A loop tryptophan, with a phenylalanine close by in the same loop, marks this site on a urease accessory protein from Umezawaea. The sequence shown may be one domain of the protein.

Target: MIPGLVQSVLLLATRRFTDRRVTVRLGGSDATMRVAEVDCTLGALGMALGQFDDVRLVVEDVEWADRTARRLAVTCRDVHVNPGPTLVAGPVDVELVLASRDLPDVEVGPDGVLRWAFVPLAPSVEDGELWVTTGFLPLRRRIAVPPLPGGLRLTGVTTRPDEVVLTARSELWRERVPLGSLVKLLRPA

The starting design is an 88-residue minibinder: SSEEELKIFKSVLEAEGWEVPKDEKELREILERFKENLRQYMIDKTGGNYPPNTPHVVLETEIDGKRVRLLFTIDEDGNVHISAEVVN

Predicted complex (target, then binder):
């Protein structure tokens, strides 16, 4: 059984894995990452009522299948449980930070400029897809990004020294949760 | 030749995933700007003191299952020439 994104975030955020390297199943592949930050304040009464509030998880040194990423941050807002049982959040925001080694055929330098063959590039997101264009060579190219879990769409891209930052969002997230898994999330740590 | 350079450039752009203009005149203009970028790169890197006719690697890609290296030279007149070689 493959746990959904929000269930995975809740599990990692509530189990005190900070500064630990963990393995999770993501999209049919094992992923390893180091938990860097959790922000989850769950009271016993809120947990008993199925209200988890806002949850934030930051992981670093992400490796999965043939992909890597420097950092991944997930913020799930208004997390709660509906009948079914179904875990609901809205919105879910994702920030993905990539270094040059995480990008095929393009590089980002210490000056925060993305380049191909010494040519500066301007990145953009159009209709949920990542594009790059050149100012000097009126060329454009789509950059393949890792598949996003269902419901998430790319919303933006920025660059900074040695990094490309992608953002994605789902306005409303739902996932079924096996009852046994839900009980584990609700029990006190 | 100029026709050979354009063919090489087009093949490399396609191999690297770029949307290539269908208009040959537009592609020639892009190639000339690309050459100007390479020349400026050499000027910036060397302070204008580069040996003429010395091949430099731009990139390596895969075309039709073969590893291909895109190269450039700057001749004694300052003109940029591109070429391709198969990597063994």
């Amino acid at each position: 059984m493959i746990p959904g994104l929000v269930q995975s975030v809740l599990l990692l955020a509530t189990r005190r894995f900070t500064d630990r390297r963990v393995t999770v199943r993501l999209g049919g592949s094992d992923a390893t990452m180091r938990v860097a930050e959790v922000d989850c304040t769950l009271g016993a009464l809120g947990m008993a009522l199925g209200q988890f509030d806002d949850v934030r998880l930051v992981v670093e040194d992400v490796e999965w299948a043939d992909r890597t990423a420097r950092r991944l941050a997930v913020t799930c807002r208004d997390v709660h449980v509906n009948p079914g049982p179904t875990l609901v959040a809205g919105p879910v925001d994702v920030e993905l930070v990539l270094a040059s080694r995480d990008l095929p055929d393009v590089e980002v330098g210490p000056d925060g400029v993305l380049r191909w063959a010494f040519v500066p590039l301007a990145p953009s997101v159009e209709d949920g897809e990542l594009w790059v264009t050149t100012g000097f060579l009126p060329l454009r190219r789509r950059i393949a990004v890792p598949p996003l879990p269902g419901g998430l769409r790319l919303t933006g891209v920025t660059t900074r020294p040695d990094e490309v930052v992608l953002t994605a969002r789902s306005e409303l997230w739902r996932e079924r949760v096996p009852l046994g898994s839900l009980v584990k999330l609700l029990r006190p740590a | 030749s100029s026709e050979e350079e354009l063919k090489i450039f087009k093949s490399v752009l396609e191999a690297e995933g770029w949307e290539v203009p269908k208009d040959e005149k537009e592609l020639r203009e892009i190639l000339e700007r690309f050459k100007e970028n390479l020349r400026q790169y050499m000027i910036d890197k060397t302070g204008g003191n580069y040996p003429p006719n010395t091949p430099h690697v731009v990139l390596e890609t895969e075309i039709d299952g073969k590893r291909v290296r895109l190269l450039f030279t700057i001749d004694e007149d300052g003109n940029v020439h591109i070429s391709a070689e198969v990597v063994n």

All structures and outcomes here are computed, with effects on binding inferred from models of the complex rather than measured. Each mutant is compared with the parent sequence, the best design up to that point, and its edits are carried forward only if it improves on that parent. Edited positions belong to the binder, and residues numbered above 100 belong to the target.

## Mutant 1

Is complex formation predicted to be favoured or disfavoured by R33->K in helix 2 together with P51->E in a loop?

Result: Neither; predicted formation is about the same. R33 hydrogen-bonds to the backbone of target F136, whereas K33 only grazes F136 and L137. Position 51 has no lasting target contact in either form. The hydrogen bond seems dispensable in this pairing.

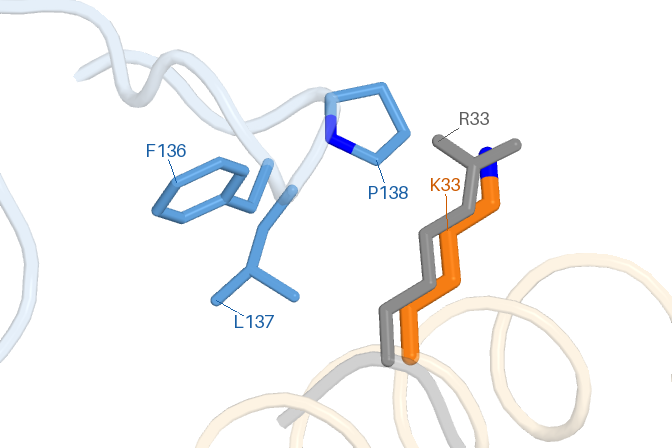
R33->K beside target F136, L137 and P138, with the old side chain gray, the new one orange and the target's residues blue. In every panel, a dashed line is a polar contact in that particular model; the text follows the consensus of the predictions, so the two can differ.

## Mutant 2

What is the call on the loop edit E19->R: keep, cut or indifferent?

Result: Cut; predicted binding worsens. E19 lies against target R140, forming a salt bridge and a backbone-to-backbone hydrogen bond. R19 loses both and merely brushes L139, while binder L13 and W18 lose contact with target L139 and V132, respectively. A positive charge facing R140 probably pushes the loop out of place.

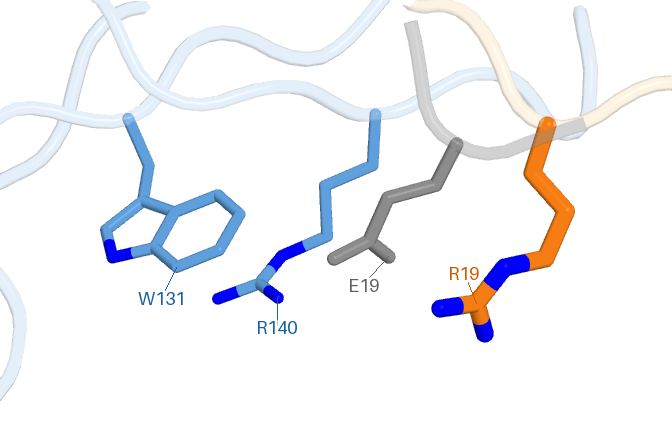
E19->R with target W131 and R140.

## Mutant 3

What happens to predicted affinity when N37->K is introduced into helix 2?

Result: It holds steady. N37 skims target A117, F118, V119 and F136. The longer lysine settles against F136, but this contact brings no evident benefit.

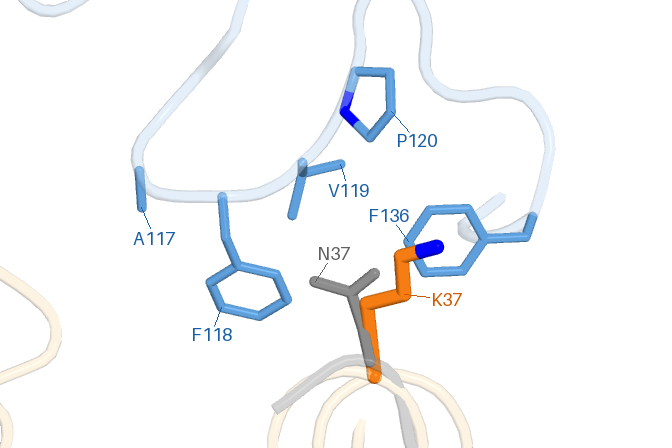
N37->K among target A117, F118, V119, P120 and F136.

## Mutant 4

Do W18->E in the loop and V58->I in strand 1 favour or disfavour the modelled complex?

Result: They strongly disfavour it, and the binder can no longer be placed reliably. In the parent sequence, W18 nestles among target W116, L121, V132, T134, L139, R140 and R141, while V58 meets A117. Replacing a large ring with a charged group in these largely nonpolar surroundings is the likelier cause, though the edits are not separated.

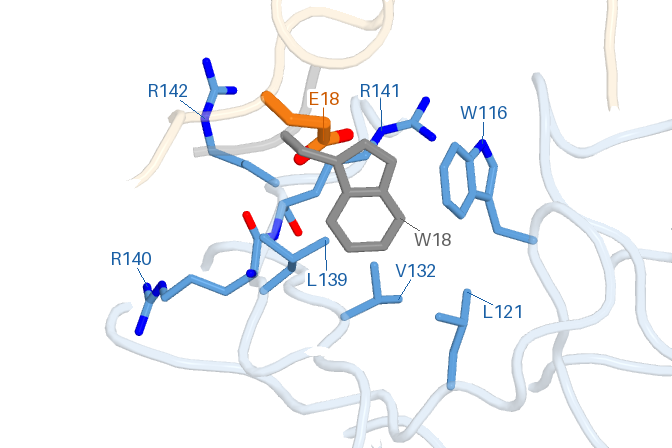
W18->E, with the mutant laid onto the parent's pose, near target W116, L121, V132, L139 and R140.

## Mutant 5

Keep, cut or indifferent: E16->K in helix 1 with E19->Q in the loop?

Result: Indifferent; predicted binding is flat. E16 sits near the like charge of target D105, and K16 turns that into a salt bridge, though it gives up the hydrogen bond and packing with W116. Q19 retains the backbone bond to target R140 but loses the salt bridge. Gains and losses may cancel.

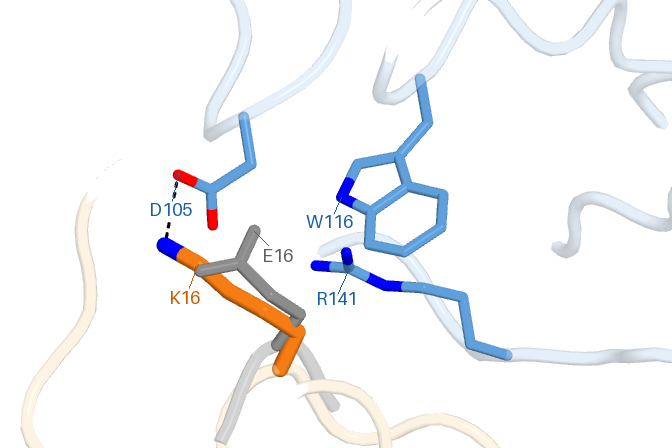
E16->K with target D105, W116 and R141.

## Mutant 6

How does expected affinity respond to W18->E combined with F34->L in helix 2?

Result: It falls sharply, and the model finds no dependable binding position. The edits remove the tryptophan from its pocket and shrink the side chain that covers target V119 and L137. Both mutants carrying W18->E collapse, which points to W18 as an anchor, although neither tests it alone.

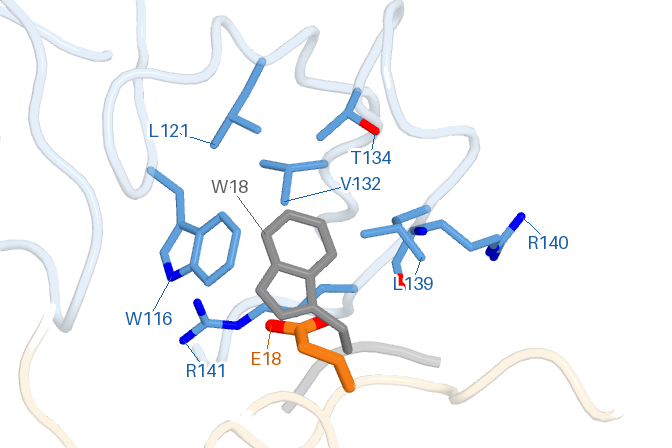
W18->E, with the mutant overlaid on the parent's pose, among target W116, L121, V132, T134, L139, R140 and R141.

## Mutant 7

Is the predicted complex favoured or disfavoured by E16->P in helix 1?

Result: Neither; it is essentially unaffected. Proline removes the negative charge near target D105 and keeps the backbone hydrogen bond to R141, but loses the contacts with W116. Other contacts reshuffle: binder F9 and W18 reach target L137 as I30 leaves it. Relief of repulsion may be offset by the loss at W116.

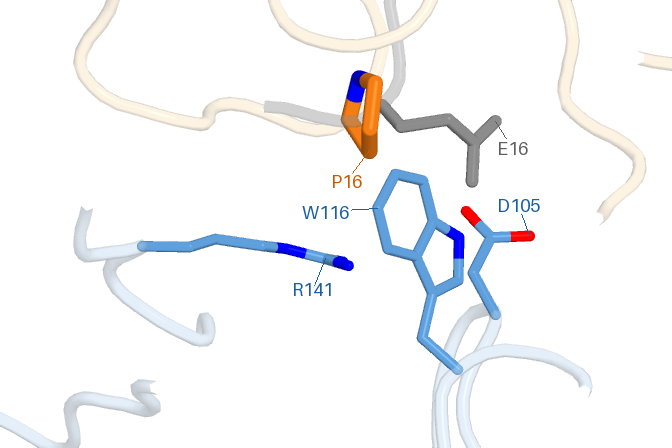
E16->P beside target D105, W116 and R141.

## Mutant 8

What is the call on L38->F in helix 2: keep, cut or indifferent?

Result: Keep; predicted binding improves. Both side chains rest against target F118, but phenylalanine offers it a broader, aromatic face. Binder F34 now reaches F118 too, and R33 meets target L137. A snugger aromatic cluster plausibly explains the gain, and F38 joins the parent sequence.

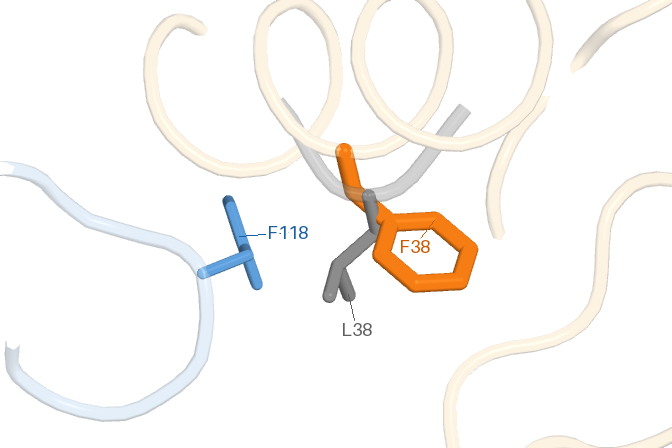
L38->F next to target F118.

## Mutant 9

What happens to computed affinity when the loop receives P21->V?

Result: It falls. Proline and valine both only graze target L139, and binder R33 and F34 even gain contact with F136, so the contacts do not explain the drop. Proline's rigidity may help shape the loop that carries W18.

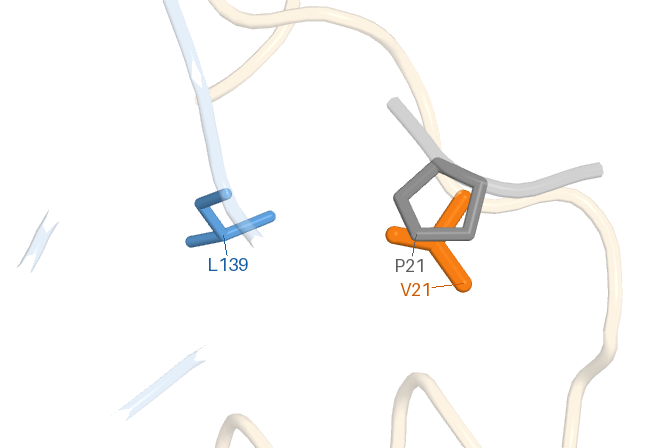
P21->V near target L139.

## Mutant 10

Does E16->Q in helix 1 favour or disfavour formation of the modelled complex?

Result: It favours it. Glutamine keeps the hydrogen bonds to target W116 and, through the backbone, R141, and it lies against D105 without a like charge. Lysine and proline also remove the negative charge but sacrifice the W116 bond, so the gain probably comes from shedding the charge while keeping that bond. Q16 is carried forward, even though binder W18 and R33 lose contact with target L121 and L137, respectively.

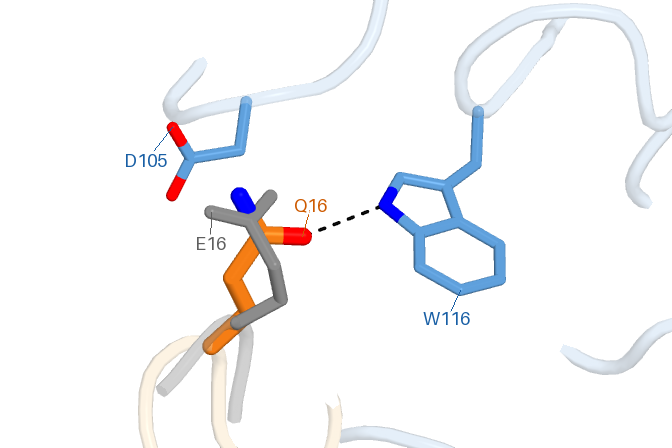
E16->Q with target D105 and W116.

## Mutant 11

Keep, cut or indifferent: E26->K in helix 2?

Result: Indifferent; expected binding is unchanged. E26 makes no consistent target contact, and K26 just brushes target P138. The position seems too peripheral for a charge reversal to matter.

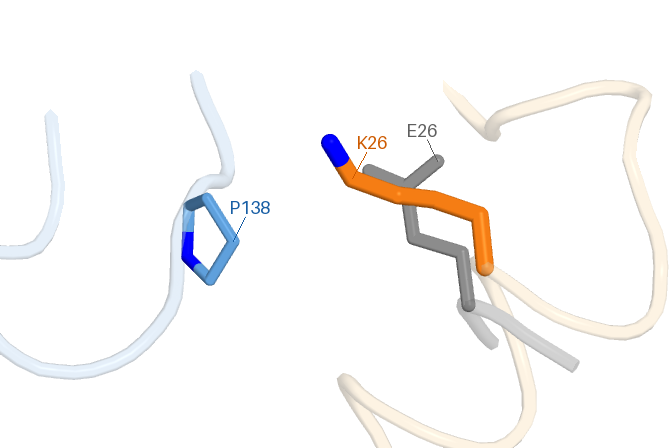
E26->K near target P138.

## Mutant 12

Where does predicted affinity go with F34->Y in helix 2?

Result: It stays level. Either ring sits against target W116, F118, V119 and L137. The added hydroxyl finds no hydrogen-bond partner on the target, so the shared aromatic ring apparently does the work.

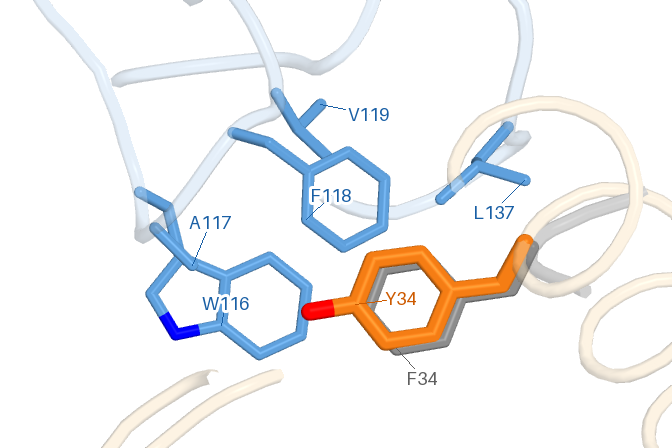
F34->Y among target W116, A117, F118, V119 and L137.

## Mutant 13

Is complex formation expected to be favoured or disfavoured by N37->L in helix 2?

Result: Neither; the prediction hardly moves. In the current parent sequence, N37 rests on target F136, and leucine extends that contact to F118, V119 and L137. As with lysine here, more contact does not yield a better design.

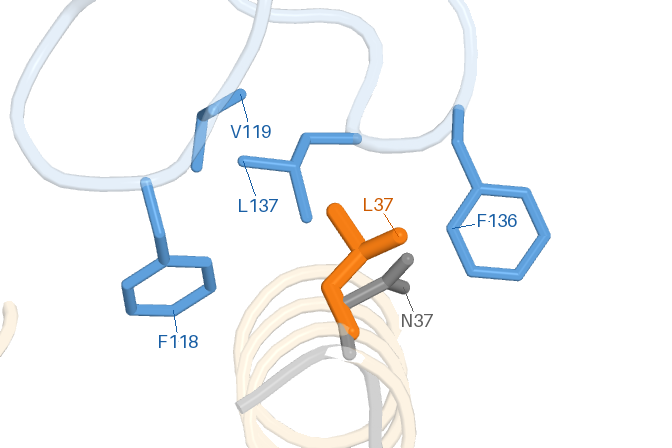
N37->L with target F118, V119, F136 and L137.

## Mutant 14

What is the call on I30->R with N37->S, both in helix 2: keep, cut or indifferent?

Result: Keep; modelled binding improves. Like isoleucine, R30 lies along target L137, P138 and L139, and it adds a hydrogen bond to the P138 backbone. Arginine's long nonpolar stem and polar tip can serve both roles. S37 touches target F118 in place of F136, while binder F72 gains contact with F118 and R33 with L137. Neither edit can be credited alone, and both enter the parent sequence.

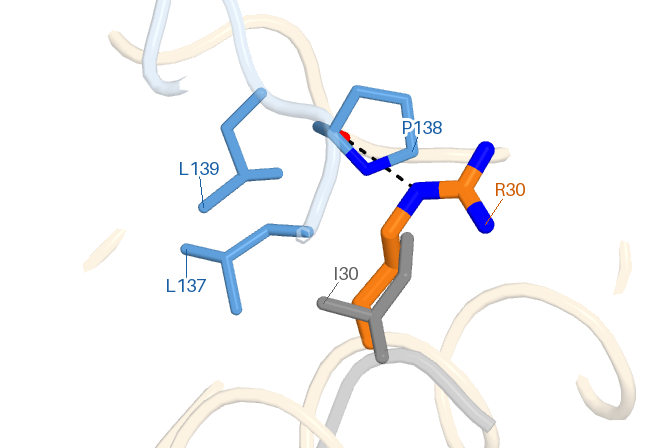
I30->R alongside target L137, P138 and L139.

## Mutant 15

What happens to predicted affinity when P21->R in the loop is paired with Y41->D in helix 2?

Result: It plunges, leaving no trustworthy model of the complex. In the parent sequence, Y41 leans on target F118 and P21 skims L139. Aspartate is a poor partner for an aromatic ring, and replacing P21 is already unfavourable with valine, so either edit or both could be responsible.

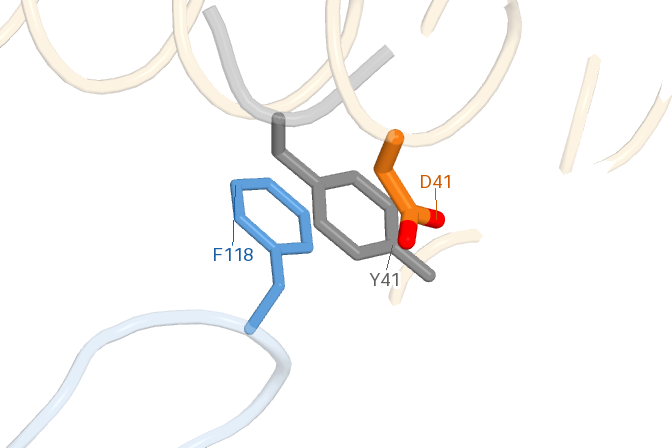
Y41->D beside target F118.

## Mutant 16

Do Q16->M in helix 1 and R30->A in helix 2 favour or disfavour the computed complex?

Result: They disfavour it heavily. M16 touches target W116 and keeps the backbone bond to R141, but loses the W116 hydrogen bond and the D105 contact. A30 reaches only target P138, giving up its backbone bond there along with L137 and L139. Binder F72 also leaves target F118. The losses probably add up, though their shares are unknown.

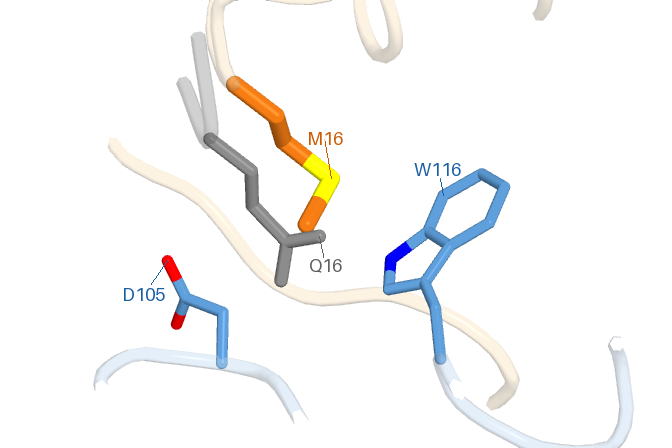
Q16->M with target D105 and W116.

## Mutant 17

Keep, cut or indifferent: E19->D in the loop?

Result: Indifferent; predicted binding is much the same. The shorter aspartate loses the salt bridge to target R140 but still lies against it and holds the backbone hydrogen bond. Together with the glutamine and arginine mutants, this suggests that the backbone pairing matters more than the salt bridge.

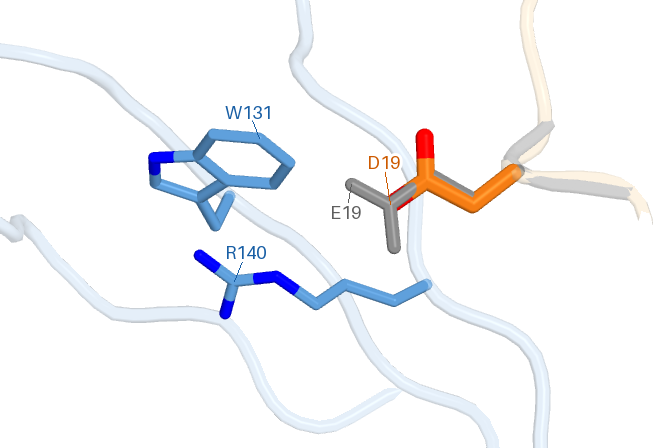
E19->D with target W131 and R140.

## What the target wants

The best design overall is mutant 14, which carries E16->Q, I30->R, N37->S and L38->F. Its interface is modelled with confidence, and its predicted binding is far better than that of the starting design.

Final sequence: SSEEELKIFKSVLEAQGWEVPKDEKELRERLERFKESFRQYMIDKTGGNYPPNTPHVVLETEIDGKRVRLLFTIDEDGNVHISAEVVN

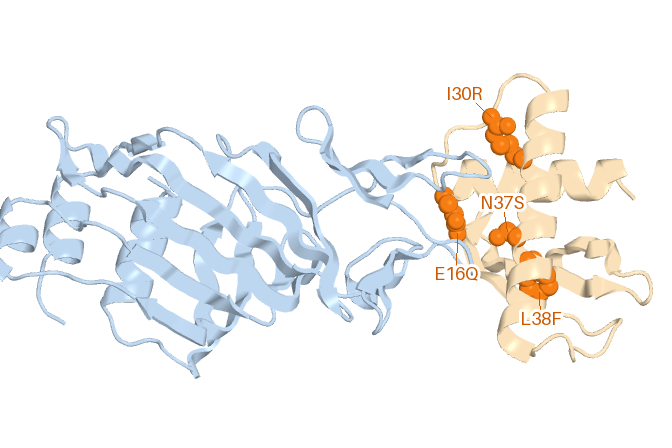
The whole final complex, with the target pale blue, the binder pale orange and the side chains that differ from the start as orange spheres.

The predictions favour a binder with aromatic side chains in two places. W18 fills the pocket lined by target W116, V132, T134 and L139, with binder L13 and L59 also meeting W116. F34, F38 and Y41 gather around target F118, assisted by V58 and F72. Tyrosine serves equally at 34, while phenylalanine beats leucine at 38.

Around these patches, the models favour a neutral hydrogen-bonding side chain at 16, between target D105 and W116, and a residue at 19 that preserves the backbone pairing with R140. Position 30 suits a side chain large enough to span target L137 to L139, with arginine at 30 and serine at 37 favoured as a pair. Positions 26 and 37 tolerate the single edits tried, as do 33 and 51 when edited together.

The predictions argue against a positive charge at 19 and against replacing P21. On the evidence of paired edits only, they also warn against acidic residues at 18 or 41, and against trimming position 30 while making 16 nonpolar.